User: A tyrosine stands on a strand of my target, a single-stranded DNA-binding protein from Actinomycetes. How does this 70-residue minibinder meet it?

Target: MLPRVQHHFRVVSEPGLALYNQGTKINVPVLSLRLAANKSRYSDVTHRWEDVSALFVDAELWDRNAVALAEVITKGALVYVTGDWVTDEWKARDGSKRSKIKIRANAVYPIGRVPAGRTSSGGSDDDEPPF

Starting binder: SIEEEIDRAHREIERQLERRERRAKRKGEFPRASRRQIRFLRMRYGYEEHVEQGGDPEDFERPFRRWKRQ

Predicted complex (target, then binder):
Amino acid sequence: MLPRVQHHFRVVSEPGLALYNQGTKINVPVLSLRLAANKSRYSDVTHRWEDVSALFVDAELWDRNAVALAEVITKGALVYVTGDWVTDEWKARDGSKRSKIKIRANAVYPIGRVPAGRTSSGGSDDDEPPF
Amino acid sequence: SIEEEIDRAHREIERQLERRERRAKRKGEFPRASRRQIRFLRMRYGYEEHVEQGGDPEDFERPFRRWKRQ
């Protein structure tokens, strides 16, 4: 049993749509998202909002409705994601084994947009709170 | 408390979404959330941001009641 994902994220890059083979199935559409979530707290020392932690994670939605979602999700979207945490593994060109944690999404629900100031620079301005 | 009420509603919304996702999978269809479910998820995002920034959870009593009464 894999750990579940049930949380909101912001979409921080333009979504990708590609075709992959899955077992005997060929040309299965896959939506790829780059997602972020942050925690921030106000610092009495610096008098500004400071990130306590951040998560950047790739998510993939296979097959079911990947094409339809690619048409509606854009950079800056706020989404609620359900699915599983998984490890993706591969070999790099130099033969080394590589891995990263990703989300294998079951569903992605657009719930709004993040204010433009938070998404346009890849970071937030000092005066604006995160998410 | 308002915190407990919002958490309870969130768990109920998640159960509803899981049922919709299973039904959509059986039918080969796109899983969709209702407008009411989307409004809750958006409100809860706002609530979490508010509390993270040191805001009073009780400030969300009115938004939550408005949502619950729809």

Advisor: That tyrosine, target Y109, meets binder L17 and E21 on the first helix and A33 in the following loop. The second helix runs past target Y80, I111 and H8. All structures here are models, so every effect on binding is a prediction rather than a measurement.

User: With the starting design as the baseline, what about A33W with Y45T? Binder A33 rests on target Y109, and Y45 on H8 and L78.

Advisor: This candidate is predicted to bind worse. W33 adds target P110 and P129, but T45 loses L78, the binder shifts, and its E49 salt bridge to target R118 disappears. Either added bulk in the loop or the shorter helix side chain could be responsible.

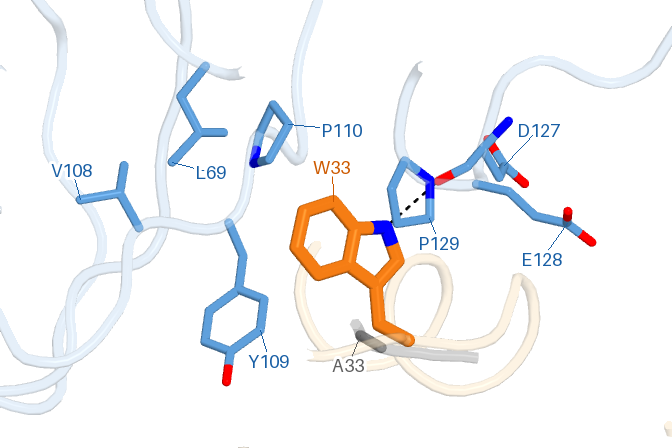
A33W near target Y109, P110 and P129, with the old side chain gray, the new one orange and target residues blue. Throughout, dashed lines are the polar contacts of just the one model drawn; some don't hold up in repeat predictions, and the text doesn't count them.

User: And E21Q with F30K? Binder E21 hydrogen-bonds to target T82, N106 and Y109 and touches A107, while loop residue F30 lies against N65 and L69.

Advisor: The pair scores far below the baseline, with no reliable placement on the target. Glutamine removes a charged hydrogen-bond acceptor, and lysine brings positive charge near target R64. Either might hurt.

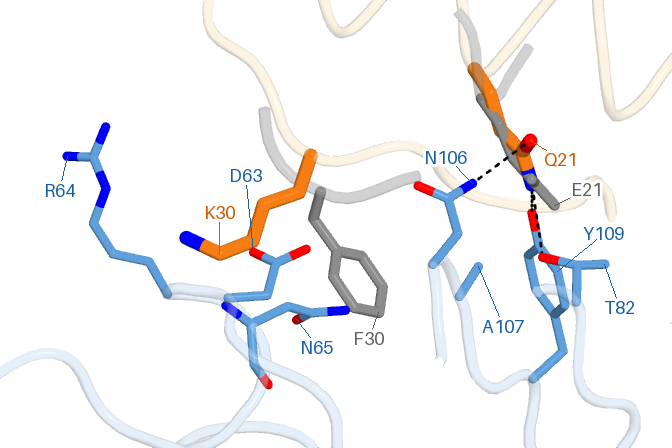
E21Q and F30K with target R64, N65, T82, N106 and Y109.

User: What if E21D alone shortens the side chain that bonds to target T82, N106 and Y109?

Advisor: It is predicted to bind worse. The binder moves, and D21 trades that network for a salt bridge with target R64. Aspartate keeps the charge but probably lacks the reach.

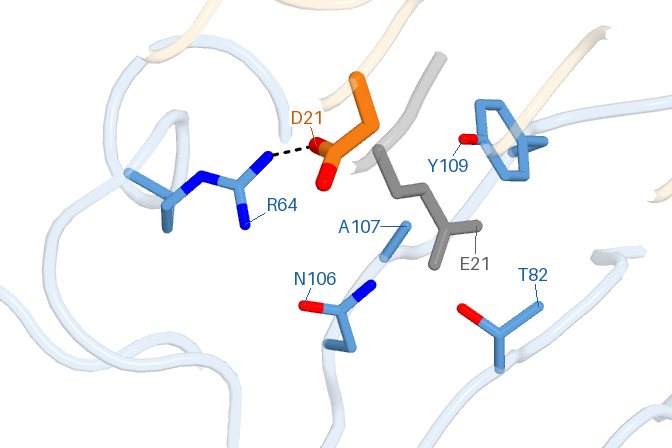
E21D among target R64, T82, N106 and Y109.

User: How about E52D on the second helix? E52 touches target K39 and S40 and bonds to the S40 backbone.

Advisor: This one scores above the baseline and replaces it. D52 keeps only K39. Elsewhere, binder F60 meets target F131, and binder R42 loses its bond to the I111 backbone. A shorter acid may sit well beside the lysine, but the contacts do not clearly explain the gain.

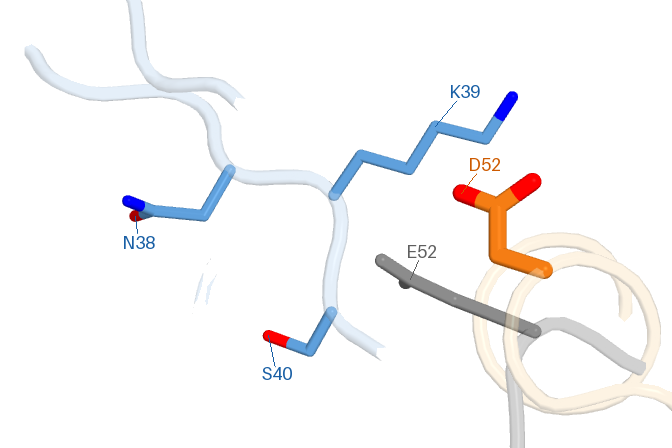
E52D beside target N38, K39 and S40.

User: Next is E14Y with E18T, on the first helix. E14 touches target Q6 and bonds to Y80, and E18 pairs with R4.

Advisor: Predicted binding is worse. Y14 lies against Q6 and T82 without the Y80 bond, and T18 makes no lasting contact. Losing the R4 salt bridge or fitting in a large ring could be the cost.

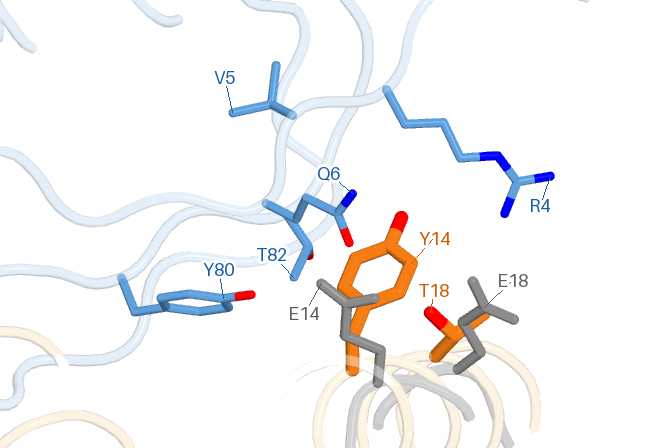
E14Y and E18T facing target R4, Q6, Y80 and T82.

User: What about L17M with D52E? Binder L17 sits against target Y80 and Y109, and D52 against K39.

Advisor: The candidate scores below the baseline. M17 keeps only Y109, while E52 regains the S40 backbone bond. Since this undoes a favorable mutation, methionine need not be to blame.

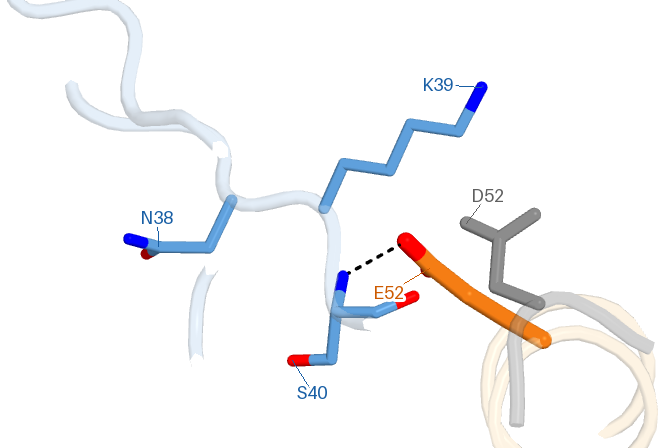
D52E next to target N38, K39 and S40.

User: And E48I, where the second helix's glutamate leans on target H8?

Advisor: It is predicted to bind better, so the baseline now carries E52D and E48I. I48 still touches H8, and a nonpolar side chain plausibly covers the ring without the cost of shielding a charge from water. The gain comes despite losing the binder's E18 salt bridge and F60 contact.

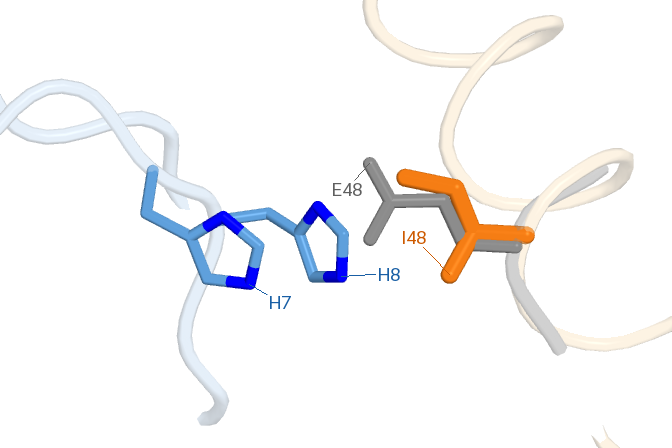
E48I alongside target H7 and H8.

User: What does R39L do? Binder R39, on the second helix, has no consistent target partner.

Advisor: It scores about level with the baseline, which stays. The binder shifts, but leucine finds no partner either, suggesting this position contributes little.

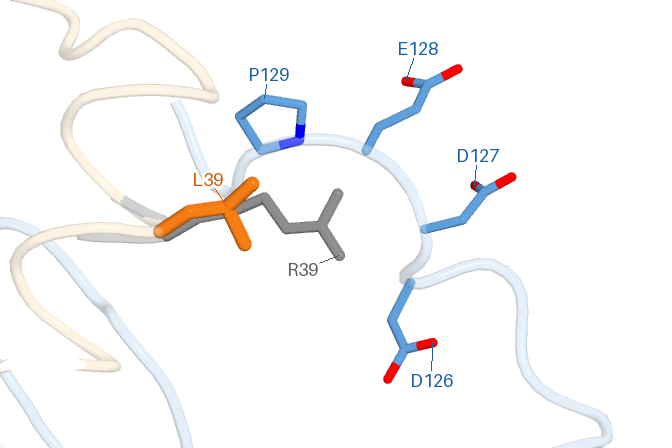
R39L with target D126, D127, E128 and P129.

User: And R35M with R42E on that helix? R35 has no regular contact, and R42 touches target I111.

Advisor: Together they are predicted to bind worse. In a shifted arrangement, M35 meets target D127 and E42 adds a bond to the G112 backbone, while binder F30 leaves L69. Removing positive charge near the target's acidic tail may outweigh the new contacts.

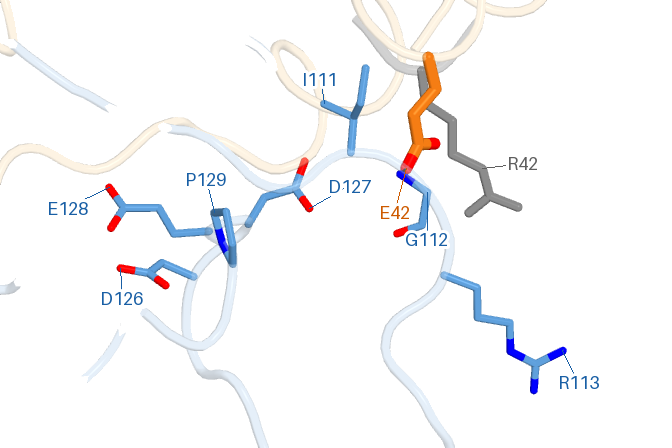
R42E near target I111, G112 and the D126 to P129 stretch.

User: Suppose E21D comes with R66E. Binder E21 bonds to target T82, N106 and Y109, while R66 on the third helix has no stable contact.

Advisor: That scores below the baseline. D21 keeps N106 and pairs with R64, but loses T82 and Y109, and the shifted binder brings its K25 near the like-charged R64. E66 finds no partner. E21D also falls short alone, so it is the likelier cause.

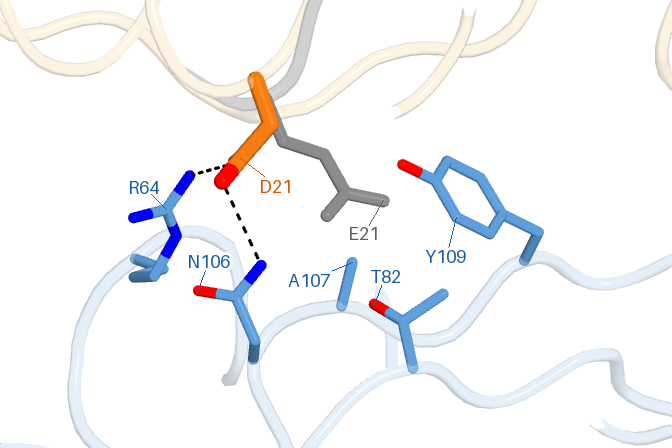
E21D with target R64, T82, N106 and Y109.

User: What about F30Y with R42I? Binder F30 contacts target N65 and L69, and R42 contacts I111.

Advisor: Predicted binding is essentially unchanged, and neither mutation is kept. Y30 meets target L61, R64, N65 and A107 and bonds to the V108 backbone, while I42 stays on I111. Losses may offset these gains, since binder E14 lets go of Y80 and I38 of I111.

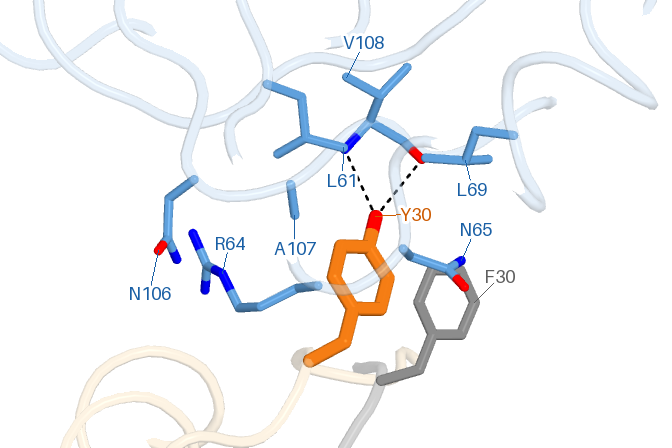
F30Y among target L61, R64, N65, A107 and V108.

User: And Y45Q, replacing the binder ring that lies on target H8 and L78?

Advisor: It scores roughly even, so Y45 remains. Glutamine reaches both residues, whereas the earlier threonine reaches only H8. Length may matter more here than aromatic character.

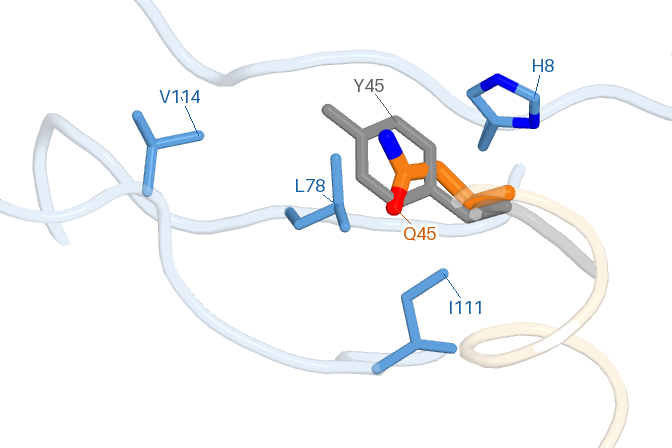
Y45Q beside target H8 and L78.

User: How does L17N fare? The binder's leucine rests against target Y109.

Advisor: It is predicted to bind far worse, and the model cannot place the binder with confidence. A shorter, polar amide is probably a poor substitute for a nonpolar surface against the tyrosine ring.

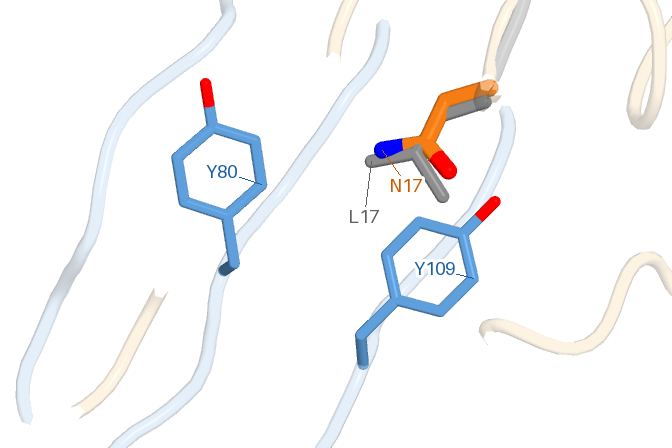
L17N, overlaid on the earlier design's pose, near target Y80 and Y109.

User: What about L41M with R42K? Binder L41 touches target Y80 and I111, and R42 touches I111.

Advisor: The pair scores about the same as the baseline and is set aside. M41 adds Y109 and K42 keeps I111, while binder F30 loses L69. Both mutations preserve the side chain's character, which may explain the tolerance.

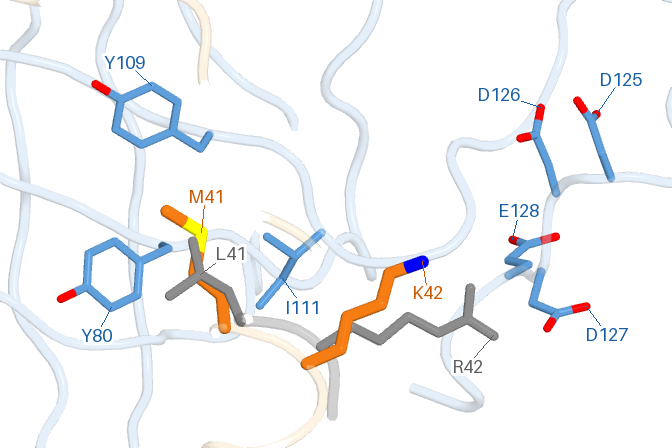
L41M and R42K by target Y80, Y109 and I111.

User: And A33P, where the loop's alanine meets target Y109?

Advisor: Proline scores below the baseline. It still touches Y109, so the contacts offer little explanation. Its constrained backbone may not suit this loop.

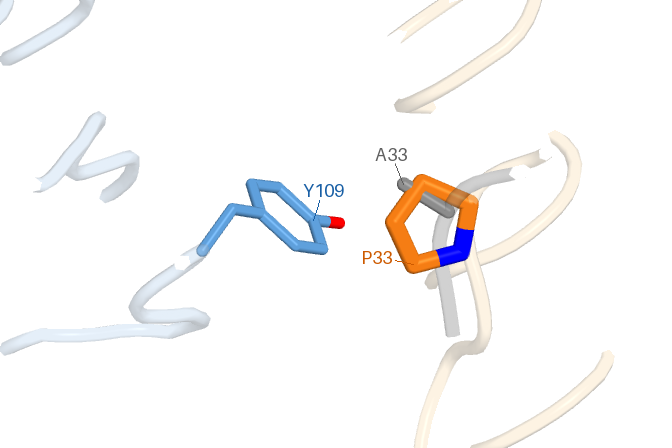
A33P against target Y109.

User: What happens with E21I and Q53W? Binder E21 bonds to target T82, N106 and Y109, and Q53 on the second helix touches W49.

Advisor: Binding is predicted to be far worse, with no dependable pose. Isoleucine cannot make the glutamate's hydrogen bonds, which fits the other results at that position, though the tryptophan may contribute too.

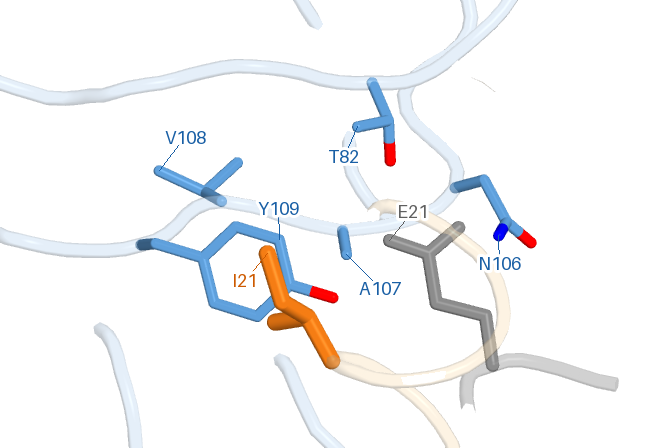
E21I, overlaid on the earlier design's pose, with target T82, N106 and Y109.

User: How about E29K? This binder loop residue only grazes target R64.

Advisor: The prediction hardly moves, and the baseline stands. K29 has no persistent contact, so its charge probably matters little.

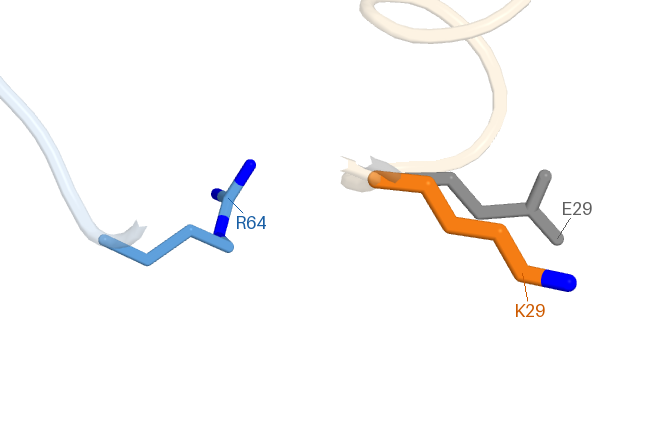
E29K near target R64.

User: And E14L with F30V? Binder E14 touches target Q6 and bonds to Y80, while F30 lies on N65 and L69.

Advisor: This candidate is predicted to bind better and becomes the baseline. L14 lies against Q6 and Y80, replacing a hydrogen bond with nonpolar contact, and V30 settles against R64 and A68. Leucine may suit the tyrosine ring, and valine may let the loop fit more closely, but neither is tested alone.

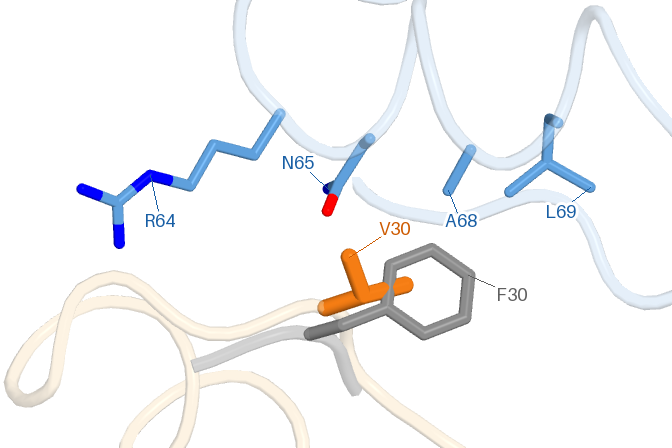
F30V beside target R64, N65, A68 and L69.

User: Which design comes out best overall?

Advisor: The one carrying E14L, F30V, E48I and E52D. It scores far above the starting design, and its modeled interface is confident.

Final binder: SIEEEIDRAHREILRQLERRERRAKRKGEVPRASRRQIRFLRMRYGYIEHVDQGGDPEDFERPFRRWKRQ

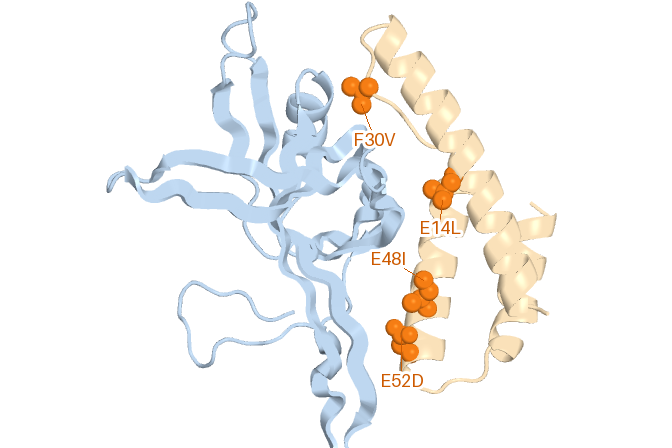
The final complex, with the target pale blue, the binder pale orange and side chains that differ from the start as orange spheres.

User: So what does this target want from a binder?

Advisor: The predictions favor glutamate at binder position 21, long enough to bond to target T82, N106 and Y109, and leucine at 17 against Y109. Nonpolar side chains at binder 14, 38 and 41 cover the surface around target Y80 and I111. Further along, the models favor isoleucine at 48 on target H8, a side chain at 45 that reaches H8 and L78, and aspartate at 52 beside K39. The binder's loop does well with alanine at 33 and, alongside L14, valine at 30. Binder E18 and E49 pair with target R4 and R118 in the final model, while positions 29 and 39 appear tolerant.

The predictions argue against shortening or neutralizing binder E21, putting asparagine at 17 or proline at 33, and, less certainly, removing positive charge near the target's acidic tail. Extra contacts alone do not ensure better predicted binding, particularly when the binder shifts to make them.